Side-chain swaps in a nanobody against a Lonsdalea DUF3850 protein

The target is a DUF3850 domain-containing protein from Lonsdalea.

Target sequence: MTVRIHQMKMSSACFNAVELGKQRAVPVDGELGCEVGDVLSLREWSIGSNFSGRECAAVITHILIVSDILPMSGNKIPDYWVMLSIRPLTKTQLVEYVLNGGGE

Starting nanobody, numbered sequentially along the chain: QVQLVESGGGLVQPGGRLRLSCAASGFTFRLSDMQWYRQSPGTERELVAAILHPPFPADYGDSVKGRFTISRDNAKTTVYLEMNSLKPEDTATYYCSADQFDKEYWGRGTQVTVSS

Predicted structure:
């Protein structure tokens, strides 16, 4: 059994917030096919510096379909938006998570 | 087949404005990172604007920040570059690029010339 890993570029501000544990949720397009137990590999990127070399990992713990919870009339949010709840993993925790086949 | 077709280039005076379009087909546009590059003869290509798939905002090179705006229309599978306050140094061939699953696709380019 293999753990699915989704690589994503992330701005410095958002990367810092996730790394510090301040940001524990990431909105994405549901067509990416993310599932609970998958890992996000977040890579800091900007036009000016390209990839900085900073990278962190987080496991997806919950998926919320955004259209299910927004009773806001007048806003047109596509049905395919999802919010991923994430739990950061250290490098050691990532290795152990992958070797153990994730949460199965 | 993947196609990226740029249009909207031309000759404009300093301080002018242009809107470039890049019509895309043959791939999953909504999940692609889209970019505009430019290149003058004898120079390396310069990445000037990028619009990634969510959740990342648009980003710009320092030389164009505040003057250029990248946007995308997923329904029309088209990416745009609005160029304002154009300067002679913006003269270049502008290329649309798509990045998807470690594959890179390029258009043929459209010429922008900023001259009196």
């Amino acid at each position: 059994m293999t753990v699915r890993i989704h690589q994503m570029k992330m701005s410095s501000a958002c990367f810092n917030a996730v790394e510090l544990g301040k940001q524990r949720a990431v909105p994405v397009d549901g067509e990416l096919g993310c599932e609970v137990g998958d890992v996000l590999s977040l890579r800091e990127w900007s036009i000016g510096s390209n990839f900085s070399g900073r990278e962190c990992a987080a496991v997806i713990t919950h998926i919320l379909i955004v259209s299910d919870i927004l009773p806001m009339s007048g806003n047109k949010i596509p049905d395919y938006w999802v919010m991923l709840s994430i739990r950061p993993l250290t490098k050691t925790q990532l290795v152990e998570y992958v070797l153990n086949g994730g949460g199965e | 087949q993947v196609q990226l077709v740029e249009s909207g280039g031309g000759l404009v005076q300093p301080g002018g404005r242009l809107r470039l379009s890049c019509a895309a087909s043959g791939f999953t546009f909504r999940l692609s990172d889209m970019q505009w590059y430019r290149q003058s003869p004898g120079t390396e290509r310069e990445l000037v604007a990028a619009i990634l798939h969510p959740p990342f905002p648009a980003d710009y090179g320092d030389s164009v920040k505040g003057r250029f705006t990248i946007s995308r229309d997923n329904a029309k599978t088209t990416v745009y570059l609005e160029m304002n306050s154009l300067k002679p140094e913006d003269t270049a061939t502008y290329y649309c690029s798509a990045d998807q699953f470690d594959k890179e696709y390029w258009g043929r380019g459209t010429q922008v010339t900023v001259s009196s």

All structures and binding outcomes here come from computation, not from measurement.

The starting nanobody is our first template, the design a mutant must beat. Its His53, in CDR2, only grazes the target's Leu32. What does H53M do?

Prediction: The mutant ranks higher and becomes the template. Met53 brushes the target's Met8, and the binder's Phe101 gains contact with target Gln7. A flexible, nonpolar side chain may suit these greasy neighbours better, though such light contact explains little.

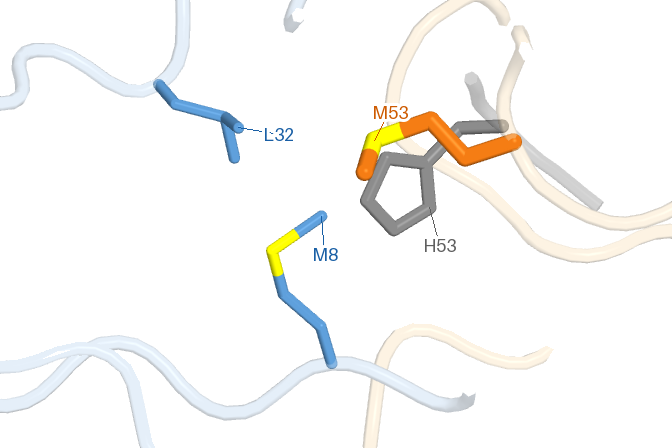
H53M beside target Met8 and Leu32, with the old side chain gray, the new one orange and target residues blue. Here and below, any dashes link polar atoms that lie close in one sampled model; the discussion ignores those that don't recur across predictions.

Next door, the binder's Leu52 rests against the target's Lys9 and Trp45. Can glutamine do the same job in L52Q?

Prediction: The mutant is predicted to bind far worse, and no reliable pose emerges. An amide is probably a poor substitute for leucine against an indole ring and the hydrocarbon stem of a lysine.

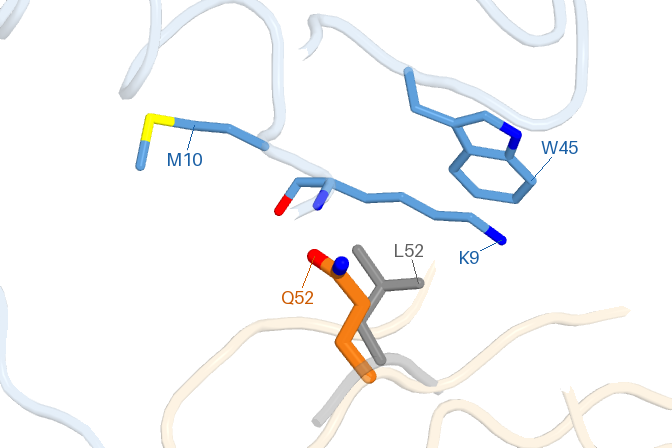
L52Q overlaid on the template's pose, with target Lys9, Met10 and Trp45.

Leu31 in CDR1 lies against target Asp29, Glu31 and Leu32, while Asp59 in CDR2 touches target Ile47 and hydrogen-bonds to its backbone. What follows from L31E with D59T?

Prediction: The pair ranks much lower, with no trustworthy placement. Glutamate would bring negative charge to an acidic patch, and threonine might miss the backbone bond. Either could be responsible.

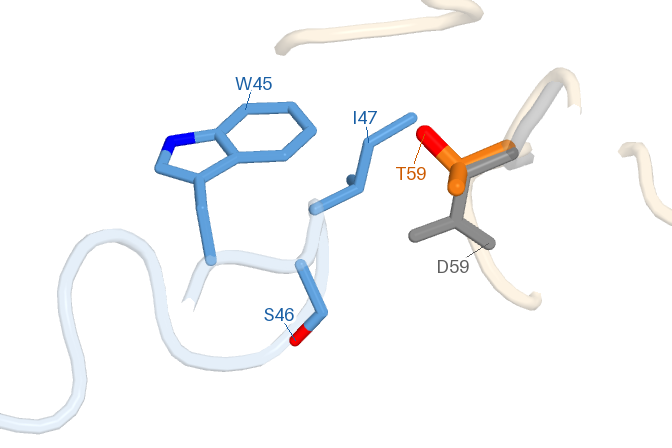
D59T superimposed on the template's pose, near target Trp45, Ser46 and Ile47.

The binder's Arg30 forms salt bridges with target Asp29 and Glu31 and leans on Tyr80. Its Phe56 covers target Met8 and Met10. How does R30W with F56Q fare?

Prediction: These swaps are expected to reduce affinity, and the nanobody shifts. Trp30 meets target Pro27, Pro78 and Trp81, while Gln56 touches Met10 and Cys14 and hydrogen-bonds to Ser11. The salt bridges from position 30 vanish, as does one between binder Asp33 and target Lys9. The new contacts apparently cannot repay those losses.

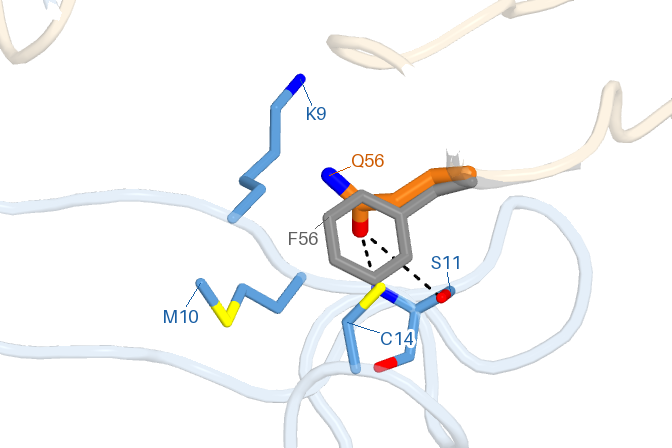
F56Q with target Lys9, Met10, Ser11 and Cys14, the old binder laid onto the new pose.

Gln100, in CDR3, has no lasting contact with the target. Does Q100Y make a difference?

Prediction: The ranking is essentially unchanged, so we keep the template. Tyr100 finds no steady partner either, which probably explains the indifference.

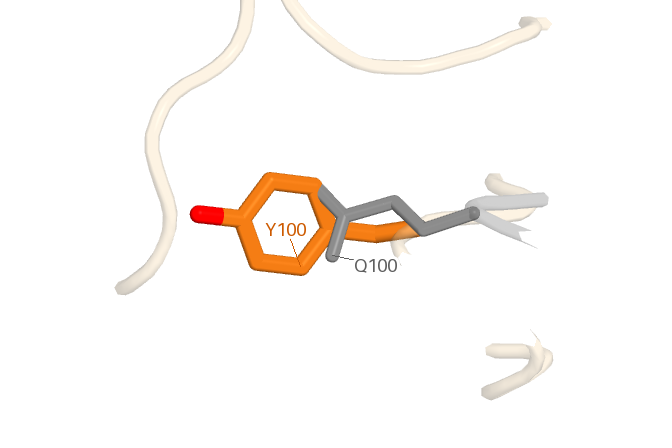
Q100Y, with no target residue near enough to draw.

Pro54 in CDR2 sits against the target's Trp81. What if P54L accompanies Q100Y, at that noncontacting CDR3 position?

Prediction: The predicted effect is positive, and both swaps enter the template. Leu54 nestles against target Met8 and Met10, while the binder's Pro55 picks up Trp81. Tyr100 remains out of contact and changed little alone, so the gain probably comes from leucine filling a hydrophobic site.

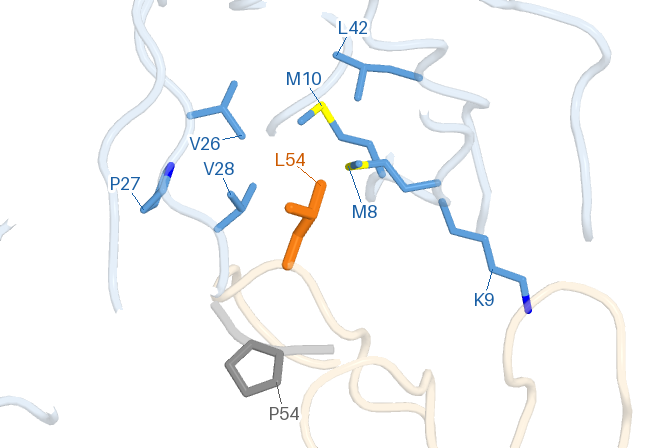
P54L among target Met8, Met10, Val26, Val28 and Leu42.

In CDR1, Arg30 pairs with the target's Asp29 and Glu31, and Asp33 with its Lys9. Where do R30Y and D33E take us?

Prediction: Far down the ranking, with no dependable pose. Tyrosine gives up the positive charge, and glutamate keeps its negative charge but holds it farther out. Either change could disrupt the pairing.

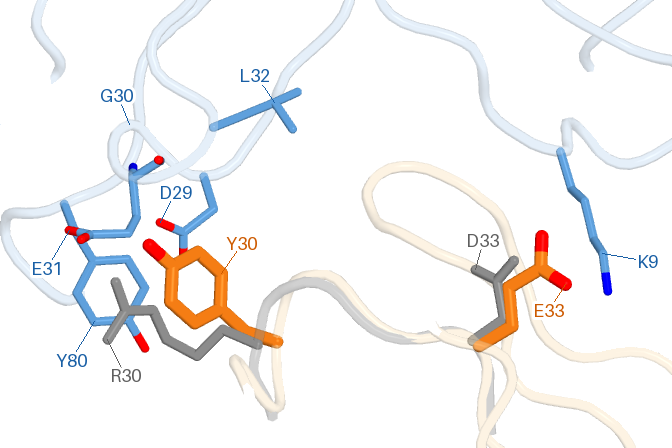
R30Y and D33E laid onto the template's pose, with target Lys9, Asp29, Glu31 and Tyr80.

The binder's Met53 now sits snugly against target Met8. Arginine is also long and flexible, so how does M53R compare?

Prediction: It is predicted to bind worse. Arg53 only skims Met8, binder Leu54 loses target Met10, and the salt bridge from binder Asp33 to target Lys9 disappears. A charge in this nonpolar spot seems to unsettle its neighbours.

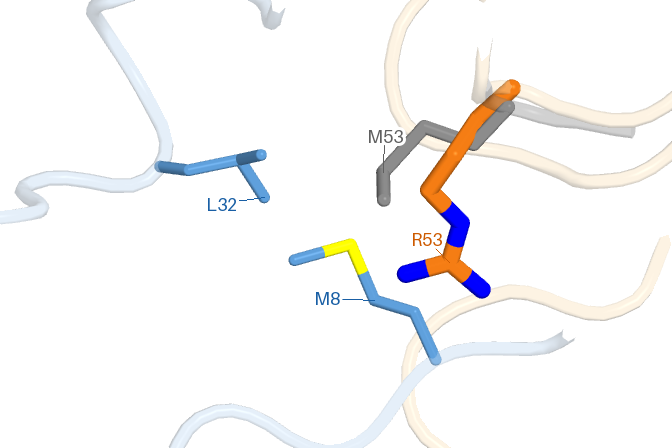
M53R next to target Met8 and Leu32.

Asp99 in CDR3 also forms a salt bridge with the target's Lys9. What happens with D99Y?

Prediction: The predicted effect is negative. Tyr99 lies against Lys9 but offers no opposite charge, suggesting that simple contact is worth less here than an ion pair.

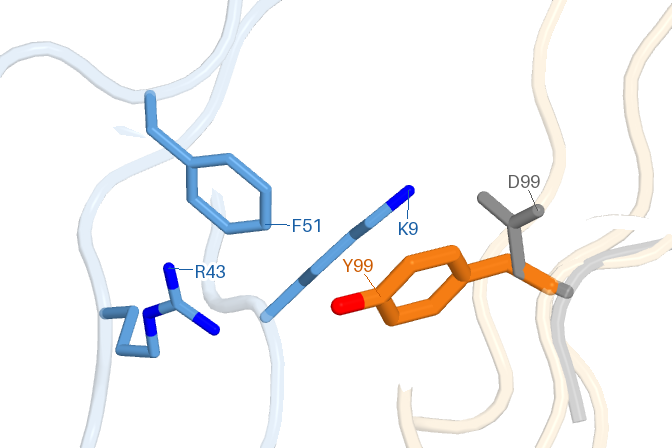
D99Y with target Lys9, Arg43 and Phe51.

Consider the binder's Leu54, resting on target Met8 and Met10. What does the larger side chain of L54F bring?

Prediction: The swap is expected to reduce affinity sharply. Phe54 keeps Met8 but trades Met10 for target Val28 and Leu32, and binder Met53 loses its hold on Met8. The rigid ring probably cannot fit where leucine does.

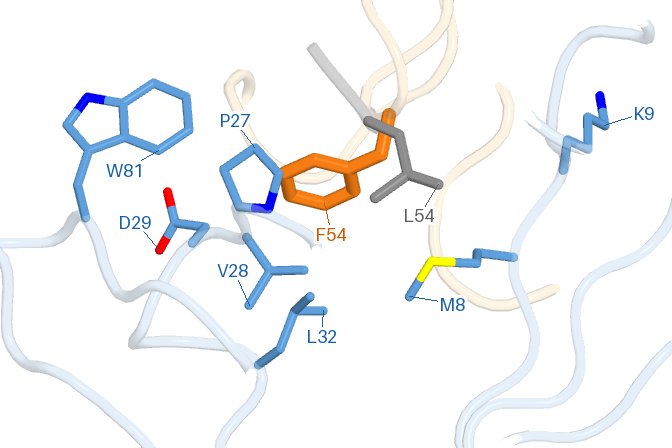
L54F among target Met8, Pro27, Val28, Leu32 and Trp81.

Phe101 in CDR3 leans on the target's Leu32. Does the added hydroxyl of F101Y matter?

Prediction: The mutant ranks about level with the template, which stays. Tyr101 touches Leu32 only lightly, so this contact appears to contribute little.

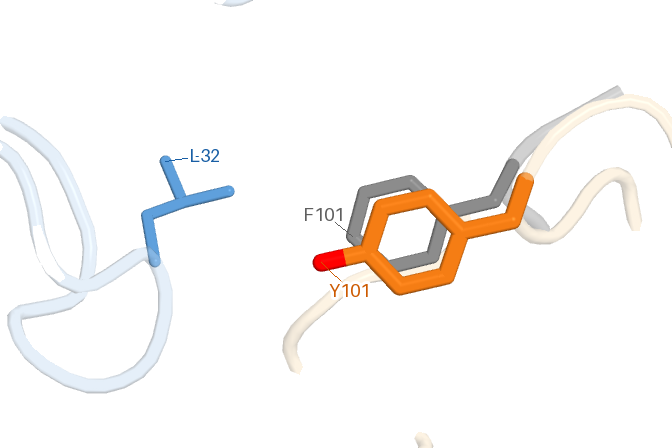
F101Y beside target Leu32.

Back at binder position 54, leucine spans target Met8 and Met10. How about the smaller side chain of L54V?

Prediction: This mutant ranks lower. Val54 retains Met8 but falls short of Met10. Proline, valine and phenylalanine all miss Met10, which suggests that shape matters as well as hydrophobicity.

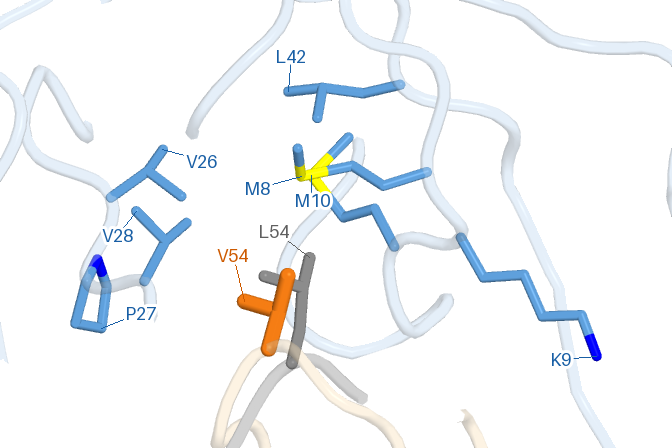
L54V with target Met8, Met10, Val26, Val28 and Leu42.

The ring of Phe56 in CDR2 now contacts target Met10 and Cys14. What comes of removing it with F56G?

Prediction: The swap is expected to enhance affinity, and it joins the template. Gly56 hardly touches Cys14, but binder Leu52 gains target Ser11, and binder Pro57 gains target Ala13. Less bulk, or glycine's backbone freedom, may let the loop settle closer.

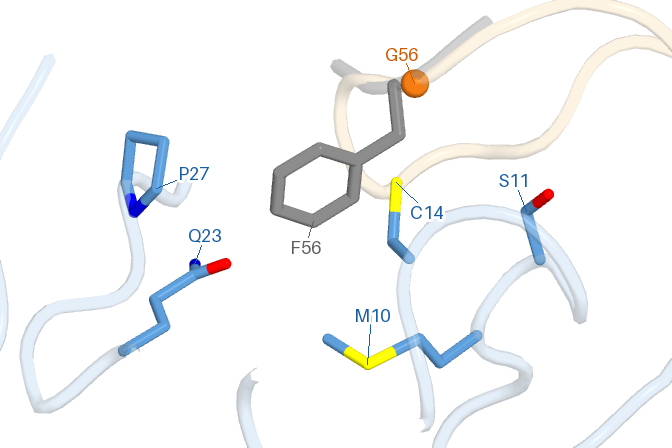
F56G near target Met10, Ser11, Cys14, Gln23 and Pro27.

Prolines flank that glycine: Pro55 rests on target Pro27 and Trp81, and Pro57 on target Ala13. What is the effect of P55L with P57L?

Prediction: The mutant is predicted to bind much worse, and its position is uncertain. Proline restricts the backbone, so one or both may hold the loop in a shape that leucine cannot maintain.

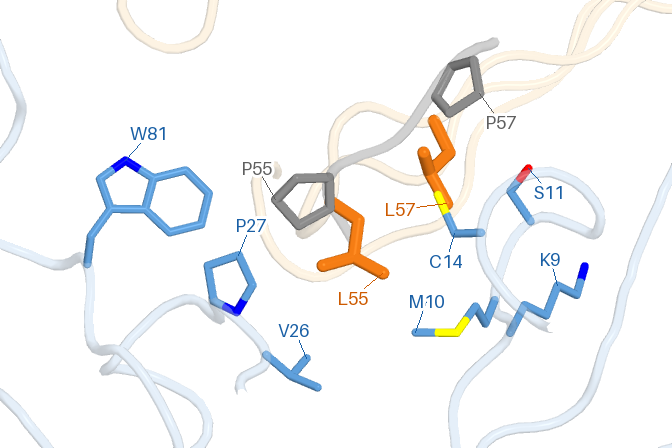
P55L and P57L overlaid on the template's pose, with target Met10, Cys14, Pro27 and Trp81.

The binder's Gly56 just brushes target Cys14, and its Asp59 bonds to the backbone of target Ile47. How do G56I and D59V, both branched and nonpolar, perform together?

Prediction: They rank far lower, without a convincing pose. Isoleucine may crowd the turn, and valine's side chain cannot hydrogen-bond. We cannot separate the two effects.

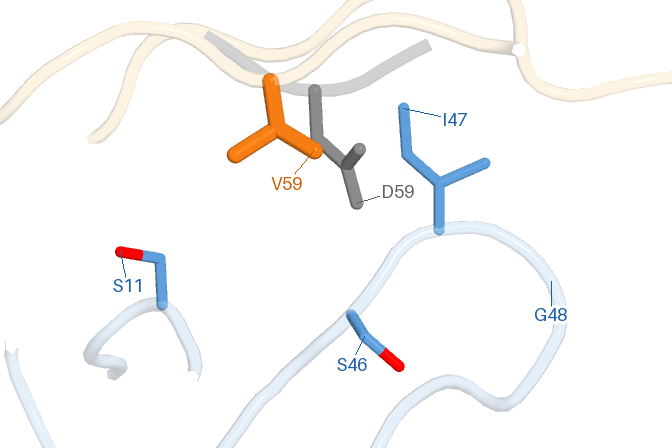
D59V beside target Ser11, Ser46, Ile47 and Gly48.

Leu52 of the binder now touches target Lys9, Met10, Ser11 and Trp45. What does tryptophan make of this site in L52W?

Prediction: The predicted effect is strongly negative, and no binding position can be assigned reliably. The indole is probably too large. Together with the glutamine result, this points to a site selective for both size and nonpolar character.

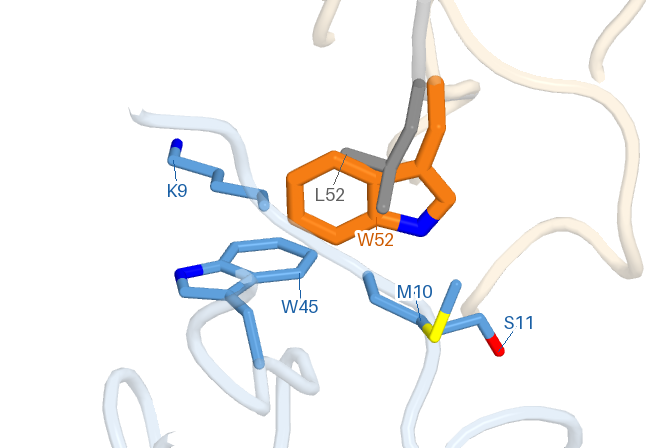
L52W placed on the template's pose, among target Lys9, Met10, Ser11 and Trp45.

Take binder Leu31, against target Asp29, Glu31 and Leu32, and binder Asp59, bonded to target Ile47. What should we expect from L31V with D59I?

Prediction: A large drop in predicted affinity. Val31 keeps the same partners. Ile59 contacts target Trp45 and Ile47 but lacks the backbone bond, while binder Leu47 loses Trp45 and binder Ala50 loses both. That makes position 59 the likelier cause, though neither swap is tested alone.

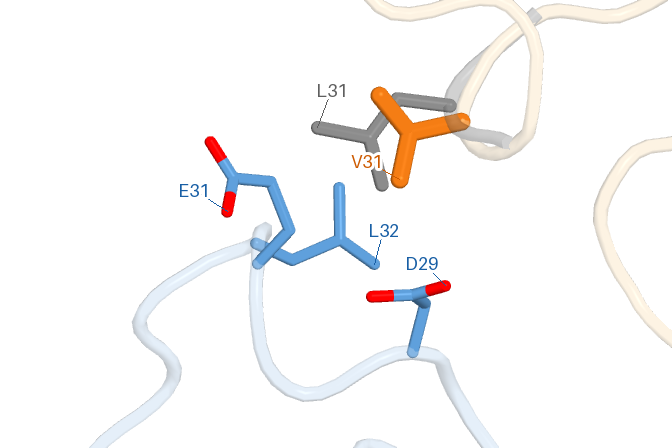
L31V against target Asp29, Glu31 and Leu32.

In the CDR2 turn, Pro55 lies on target Pro27 and Trp81, and Gly56 grazes Cys14. How do the polar swaps P55Q and G56S play out?

Prediction: The mutant ranks much lower, and the pose moves. Gln55 has no steady partner, and Ser56 only skims target Ser11 and Cys14. Binder Leu31 gains target Pro27, Val28 and Trp81, while binder Arg30 loses Asp29 and Tyr80. Altering the turn seems to disturb CDR1 as well.

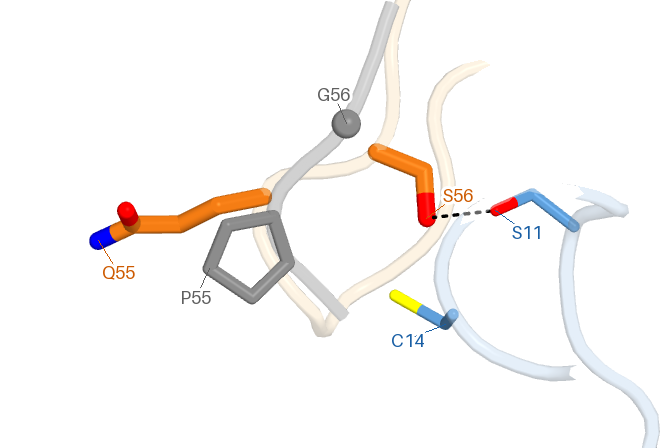
P55Q and G56S with target Ser11 and Cys14, the old binder superimposed on the new pose.

Binder Leu54 touches target Met8 and Met10, and binder Asp99 pairs with target Lys9. What about L54I with D99G?

Prediction: The pair is predicted to bind worse. Ile54 keeps both methionines and adds target Val26, but Gly99 makes no lasting contact, and binder Asp33 also loses its salt bridge to Lys9. The lost charge pairing is a plausible cause, although isoleucine's own effect is unknown.

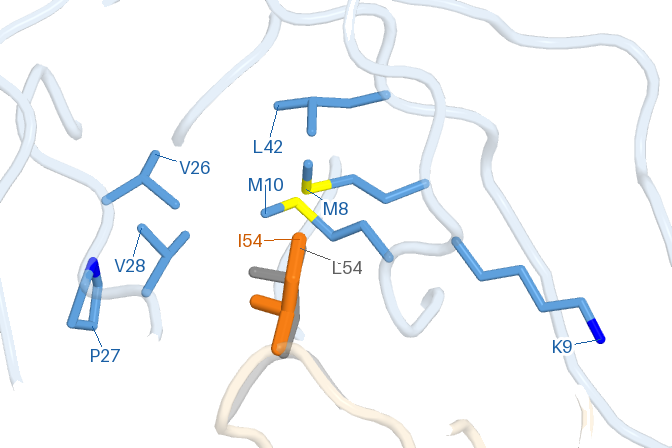
L54I among target Met8, Met10, Val26, Val28 and Leu42.

The best design overall carries H53M, P54L, F56G and Q100Y. It ranks far higher than the starting nanobody, and its interface is predicted with confidence.

Final sequence: QVQLVESGGGLVQPGGRLRLSCAASGFTFRLSDMQWYRQSPGTERELVAAILMLPGPADYGDSVKGRFTISRDNAKTTVYLEMNSLKPEDTATYYCSADYFDKEYWGRGTQVTVSS

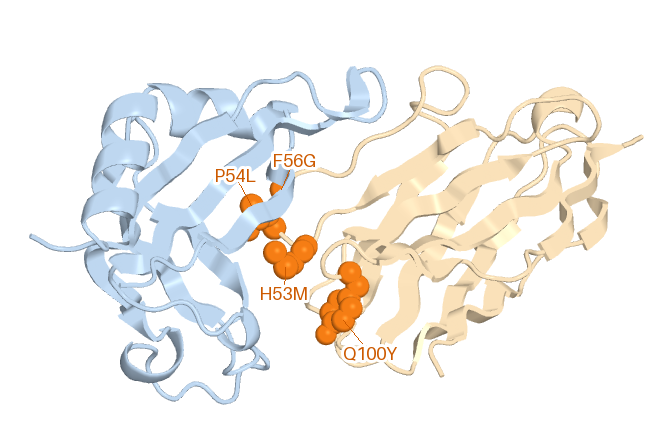
The final complex, with the target pale blue, the binder pale orange and side chains that differ from the start as orange spheres.

So what does this target want from a binder? The predictions favor a closely fitted, nonpolar CDR2: leucine at 52 against target Lys9 and Trp45, methionine at 53 against Met8 and Leu32, and leucine at 54 reaching Met8 and Met10. They favor glycine at 56, between prolines that meet target Pro27, Trp81 and Ala13, though those prolines are only changed in paired swaps.

Around that core, the predictions favor keeping the binder's Asp33 and Asp99 for target Lys9, Arg30 for Asp29 and Glu31, Leu31 beside Leu32, and Asp59 for the backbone of Ile47. Of these, only Asp99 is tested alone. The binder's Leu47 and Ala50, never varied, cover target Trp45 and Ile47, while positions 100 and 101 accept tyrosine with little change.

The predictions count against large rings at 52 and 54, glutamine at 52, arginine at 53 and a short side chain at 54, and against giving up salt bridges or the backbone hydrogen bond for extra nonpolar contact.